The target is a mercuric resistance operon regulatory protein from Alphaproteobacteria, one of the regulators that control bacterial genes for detoxifying mercury. The site is a mostly helical surface, where a phenylalanine sits among serines and positively charged side chains.

Target sequence: MKIGKLAEATGVSASSIRFYEKHGLIPPPERLENGYRDYPDAMISRIKTIAMSKSLGFSLSEIKRFLPEDPENTIPRPEVIANLRSKLADVDQKIKDLHRIRRDLDQMIAYLSDPESNAC

Starting design, a 90-residue minibinder: GLADELDDFIRQAEGNPEGQKAAVEFIAEQVQRSSRAKSLEEMRERLRTITEALGEAARKGLVTDDEADALLALIEFYEKKLNEAEAAAQ

The binder meets the site with helices 3 and 4, both of which touch the target's F19. Each step tests a variant against the template, meaning the best design so far. All structures and binding effects described here come from computation rather than measurement.

## Step 1: M43W

The binder's M43, in helix 3, makes no steady contact with the target. In simulations of the complex, the M43W variant is predicted to bind far more favorably than the starting design. The tryptophan makes no steady contact either, so the interface contacts do not explain the gain. M43W is carried forward in the template.

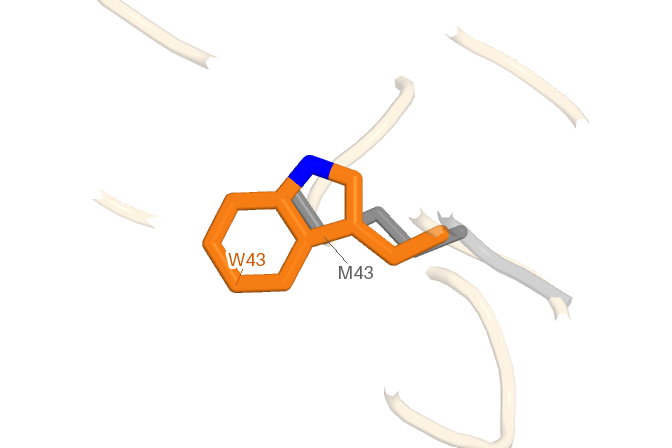
Close-up of M43W, with the old side chain gray and the new one orange; target residues, blue in close-ups, are too distant to be drawn here. Here and below, any dashes link polar atoms that lie close in one sampled model; a bond that most other predictions lack is treated as absent in the text.

## Step 2: E52D

E52, in helix 3, rests against the target's K22 and forms a salt bridge with its R37. The E52D variant's affinity is estimated to be close to that of the template. The shorter aspartate keeps the K22 contact and pairs with the target's R18, which the binder's T51 now also touches. One salt bridge apparently stands in for another. The template keeps E52.

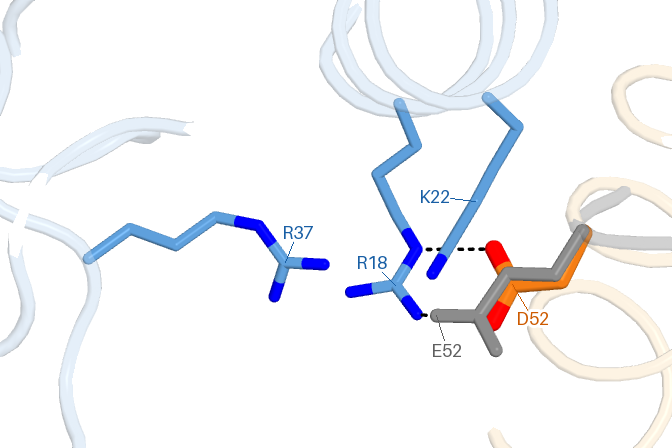
E52D with the target's R18, K22 and R37.

## Step 3: E76F

In helix 4, E76 hydrogen-bonds to the target's S13 and S16. Modeling suggests that, upon E76F, the binder loses much of its affinity. No reliable bound arrangement emerges. A phenyl ring cannot replace those hydrogen bonds and is probably too bulky for this polar patch.

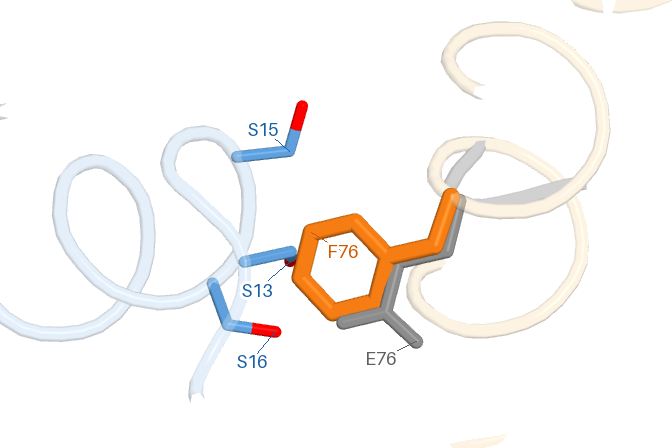
E76F, overlaid on the template's pose, with the target's S13, S15 and S16.

## Step 4: R48P

R48, in helix 3, lies against the target's R18. In the presence of R48P, predicted binding appears diminished. Proline still touches R18, so the cost may lie within the binder: proline lacks the backbone amide hydrogen that a helix uses for hydrogen bonding.

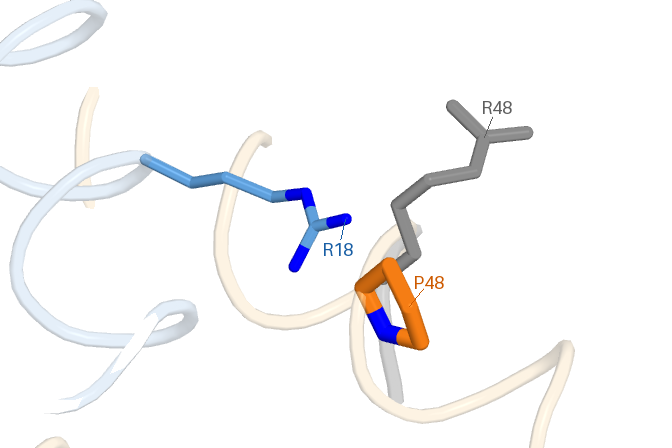
R48P beside the target's R18.

## Step 5: A58Y

The small A58 of helix 3 nestles against the target's F19 and H23. In simulations, the A58Y variant is predicted to bind far less favorably than the template. The complex cannot be modeled with confidence, plausibly because a space suited to a methyl group cannot hold a tyrosine ring.

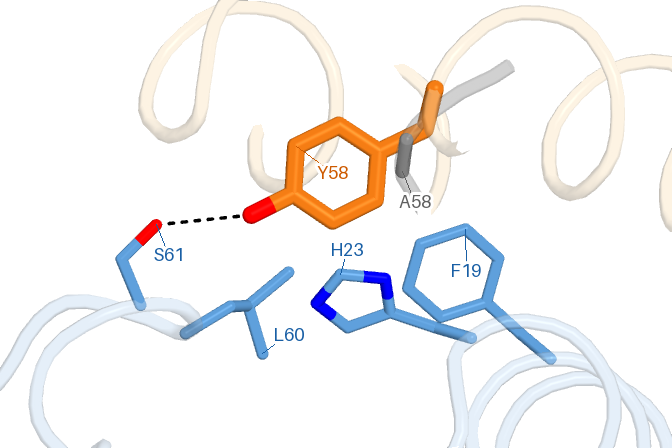
A58Y with the target's F19, H23, L60 and S61.

## Step 6: E76N

This substitution puts a shorter, neutral amide at binder position 76, where glutamate hydrogen-bonds to the target's S13 and S16. The E76N variant's affinity is estimated to be higher than that of the template. Asparagine bonds to both serines, and the binder's D69 gains a contact with the target's L60. Serines need no charged partner, so asparagine may satisfy them while shedding water more cheaply than glutamate. E76N joins M43W in the template.

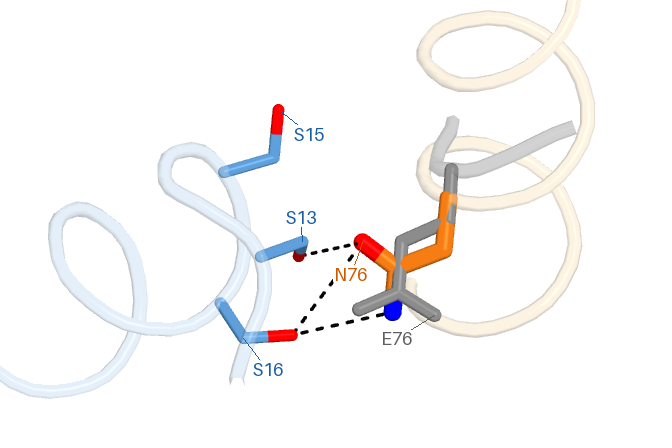
E76N with the target's S13, S15 and S16.

## Step 7: A58F

Phenylalanine now replaces the binder's A58, next to the target's F19 and H23. Modeling suggests that this brings a large loss of affinity. As with tyrosine, no dependable pose is found, which points to the ring's bulk rather than tyrosine's hydroxyl as the problem.

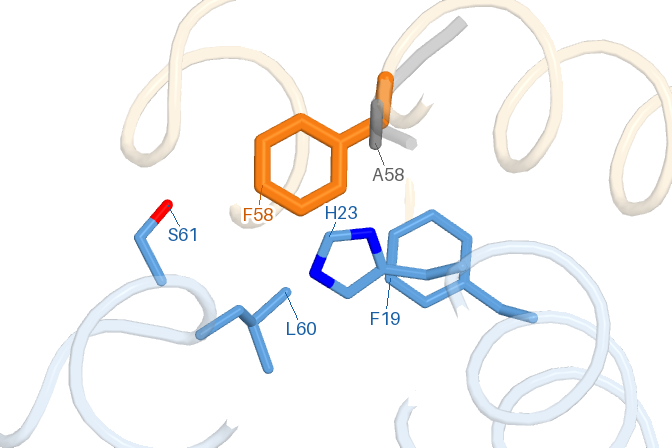
A58F with the target's F19, H23, L60 and S61.

## Step 8: L54V

The binder's L54, in helix 3, makes a hydrophobic contact with the target's F19. With L54V present, computed binding appears greatly diminished. The binder's placement becomes uncertain. Valine is shorter and may not reach the ring, and its branching near the backbone suits a helix less well.

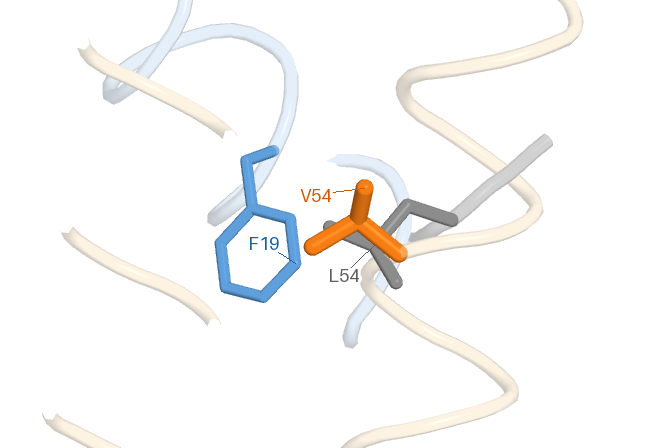
L54V beside the target's F19.

## Step 9: D69Y

D69, in helix 4, forms a salt bridge with the target's K54 and touches its L60. In simulations, the D69Y variant is predicted to bind less favorably than the template. Tyrosine lies against the target's K54, S59 and L60 and hydrogen-bonds to its F58 backbone, but the salt bridge is gone, and the binder's D65 no longer packs against the target's S61. The added contacts apparently do not repay these losses.

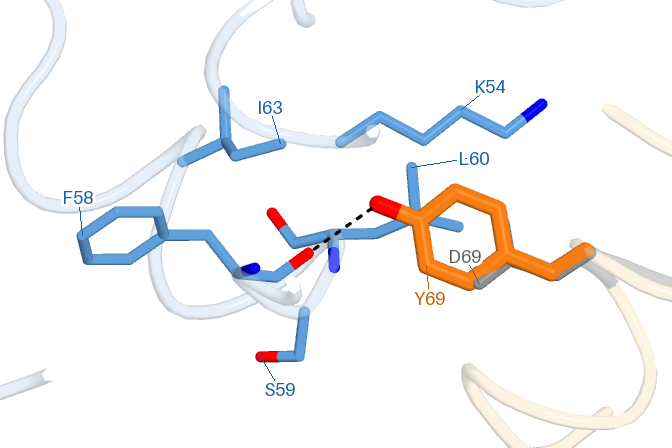
D69Y with the target's K54, F58, S59, L60 and I63.

## Step 10: T51Y/E56Q

Both positions are in helix 3: T51 contacts the target's S15, R18 and F19, while E56 only grazes its K22. The T51Y/E56Q variant's affinity is estimated to be far lower than that of the template. No convincing complex forms. Crowding by tyrosine is a plausible cause, but neither substitution is tested alone.

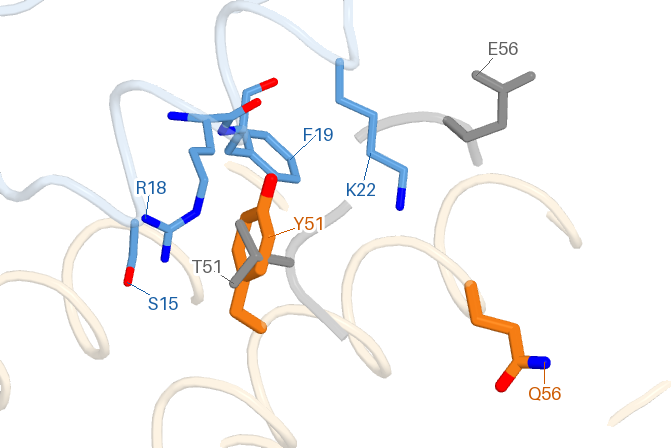
T51Y/E56Q with the target's S15, R18, F19 and K22.

## Step 11: G55L

G55, in helix 3, lightly brushes the target's F19, K22 and H23. Modeling suggests that, upon G55L, affinity falls steeply. The variant has no well-defined pose. Glycine probably lets the helix approach the target closely, so sparse contact need not mean spare room.

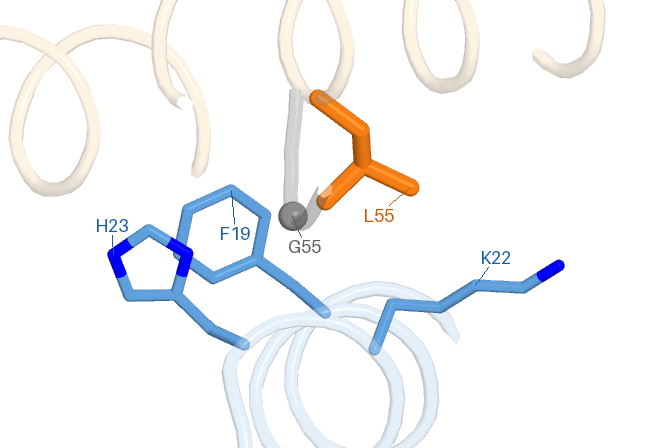
G55L with the target's F19, K22 and H23.

## Step 12: L54Y

Here the binder's L54, which leans on the target's F19, becomes aromatic. In the presence of L54Y, predicted binding appears much weaker. Tyrosine still touches F19, but the binder's A68 loses that contact, and its D65 and D69 stop packing against the target's L60. The larger ring may wedge helix 4 away. Together with the valine result, this suggests a need for leucine's size and shape.

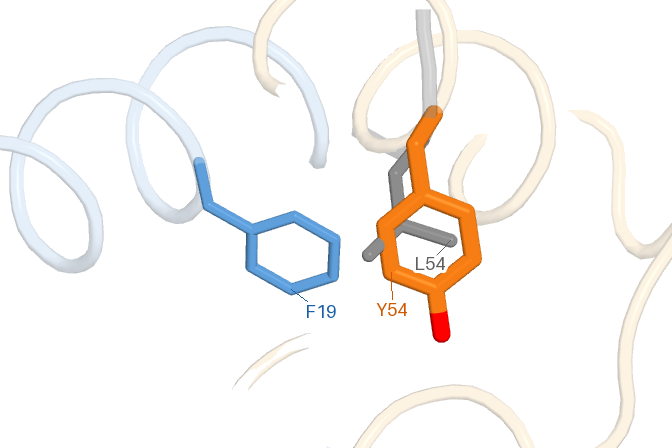
L54Y beside the target's F19.

## Step 13: R59M/L72Y

R59 in helix 3 touches the target's H23, and L72 in helix 4 sits against its S16 and F19. From simulations, the R59M/L72Y variant is expected to bind far less favorably than the template. It cannot be placed reliably on the target. Tyrosine may overfill the space beside F19, though losing the arginine could also matter.

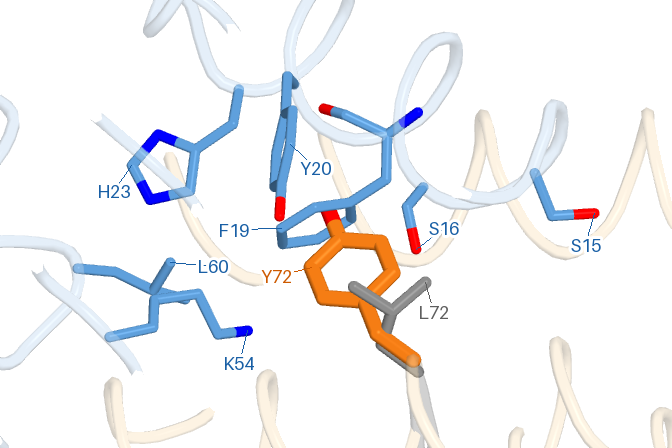
L72Y, overlaid on the template's pose, with target residues including S16, F19 and H23.

## Step 14: L72E/E79R

In helix 4, L72 contacts the target's S16 and F19, while E79 hydrogen-bonds to its S13 and S15, including the S15 backbone. The L72E/E79R variant's affinity is estimated to be far below the template's. No trustworthy pose results. A charge beside F19 is likely costly, and arginine cannot accept hydrogen bonds as glutamate does, but the two effects cannot be separated.

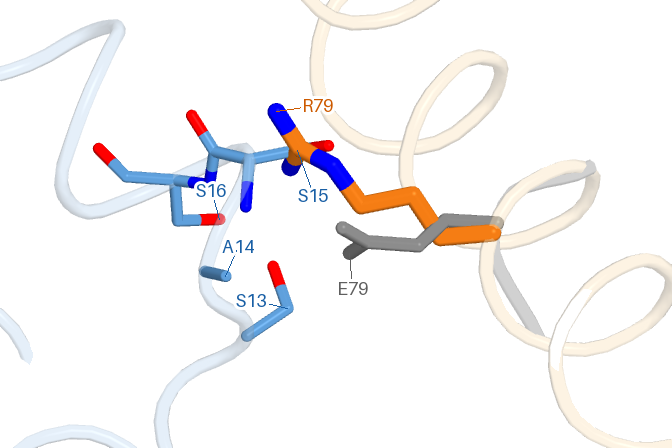
E79R, overlaid on the template's pose, with the target's S13, A14, S15 and S16.

## Step 15: E52Q/A68I

In the current template, E52 forms salt bridges with the target's R18 and R37 and touches its K22, while A68 in helix 4 meets its F19. Modeling suggests that, upon E52Q/A68I, the binder loses a great deal of affinity. Its bound position is unresolved. The lost charge, the added bulk or both could be responsible.

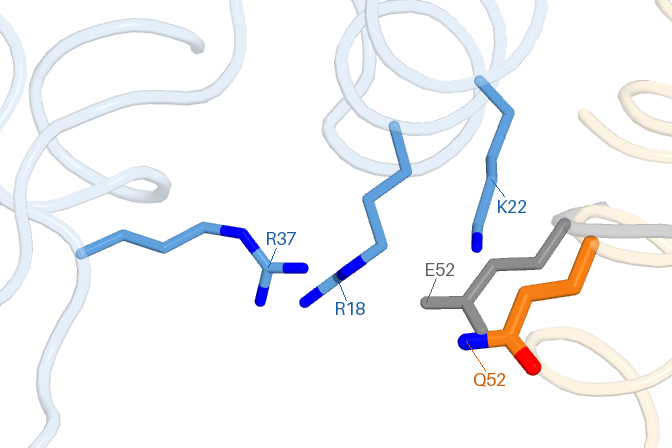
The E52Q substitution of this pair, with the target's R18, K22 and R37.

## Step 16: E52Q

E52Q alone neutralizes the binder side chain that pairs with the target's R18 and R37, while preserving its size. With this substitution, modeled binding appears sharply diminished. Glutamine keeps the contact with the target's K22 but forms neither salt bridge. Since aspartate is tolerated in step 2, negative charge seems to matter more than length. This change could suffice to explain step 15, leaving the effect of A68I unknown.

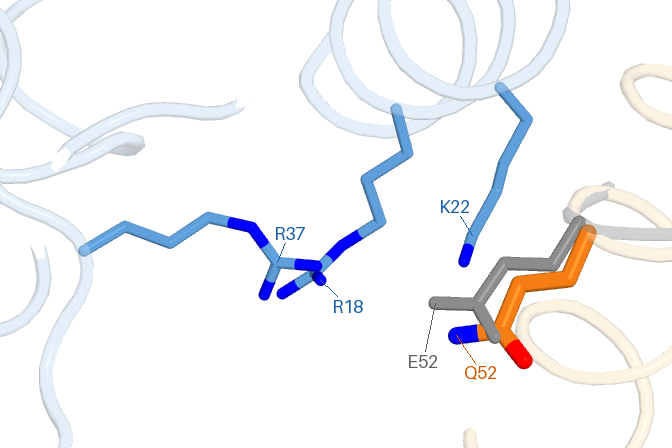
E52Q alone, with the target's R18, K22 and R37.

## Step 17: A68L

The binder's A68 rests its methyl group on the target's F19. In simulations, the A68L variant is predicted to bind far less favorably than the template. No clear binding mode is found. Leucine's chemistry suits an aromatic neighbor, so the likely difficulty is its size.

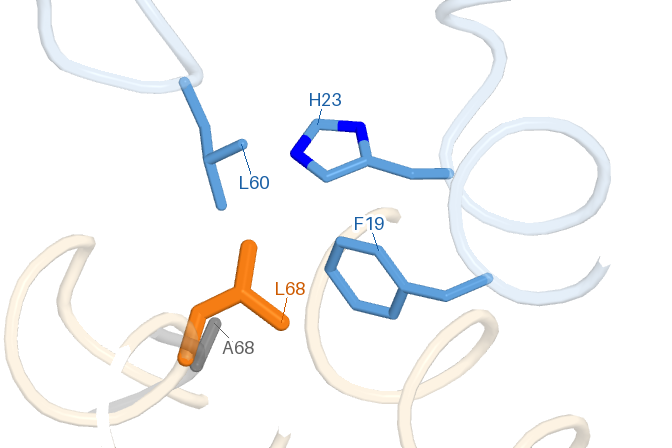
A68L, overlaid on the template's pose, with the target's F19, H23 and L60.

## Step 18: D65L

D65, in helix 4, lies against the target's S59, L60 and S61, hydrogen-bonding to both serines and to the S61 backbone. The D65L variant's affinity is estimated to be much lower than that of the template. The geometry of the complex is left uncertain. Leucine's side chain can make none of these hydrogen bonds, which probably anchor this end of the helix.

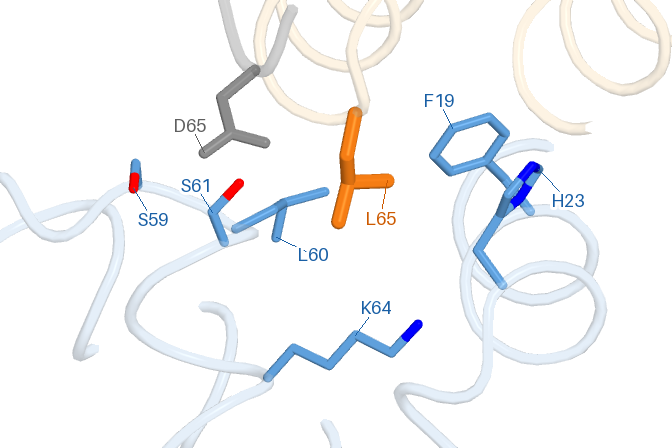
D65L with target residues including S59, L60, S61 and K64.

## Step 19: R48Y/E52D

The binder's R48 touches the target's R18, bringing two positive charges together, while E52 pairs with the target's R18 and R37 and contacts its K22. Modeling suggests that, upon R48Y/E52D, the binder gains affinity. Tyrosine lies against R18, and aspartate keeps the R18 salt bridge and the K22 contact, though not the bridge to R37. Relief of charge repulsion is a plausible reason. However, R48Y is never tested alone, and E52D is neutral on an earlier template, so the gain belongs to the pair. Both substitutions are kept.

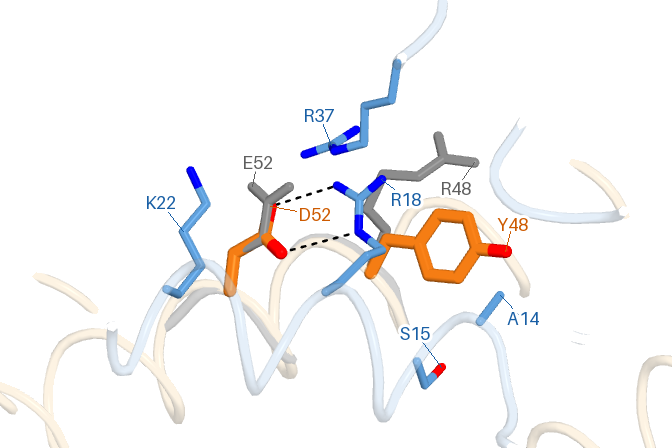
R48Y/E52D with target residues including R18, K22 and R37.

## What the predictions favor

The best design overall is M43W/R48Y/E52D/E76N, which is predicted to bind far more favorably than the start, with a confidently modeled interface.

Final sequence: GLADELDDFIRQAEGNPEGQKAAVEFIAEQVQRSSRAKSLEEWRERLYTITDALGEAARKGLVTDDEADALLALINFYEKKLNEAEAAAQ

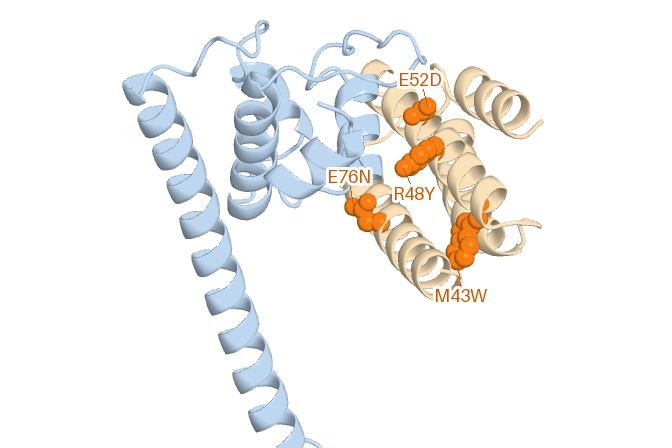
The final complex, with the target pale blue, the binder pale orange and the side chains that differ from the start as orange spheres.

The predictions favor a close fit around the target's F19, supplied by the binder's T51, L54, A58, A68 and L72. Binder positions 55, 58 and 68 do best small, and position 54 prefers leucine to valine or tyrosine. The case for keeping T51 and L72, like that for R59 and E79, is less direct, since they change only in pairs.

Around this core, the models favor matched polar groups. The binder needs an acid at 52 for the target's R18, aspartate at 69 for its K54, and aspartate at 65 for its S59 and S61. Asparagine at 76 suits the target's S13 and S16, while glutamate at 79 bonds to its S15. Tyrosine at binder position 48 is favored together with D52, and tryptophan at 43 is strongly favored despite having no steady target contact.

The changes to avoid, by these predictions, are adding bulk around the target's F19, putting proline in helix 3, removing the charge at binder position 52, and trading hydrogen bonds or salt bridges for hydrophobic contact.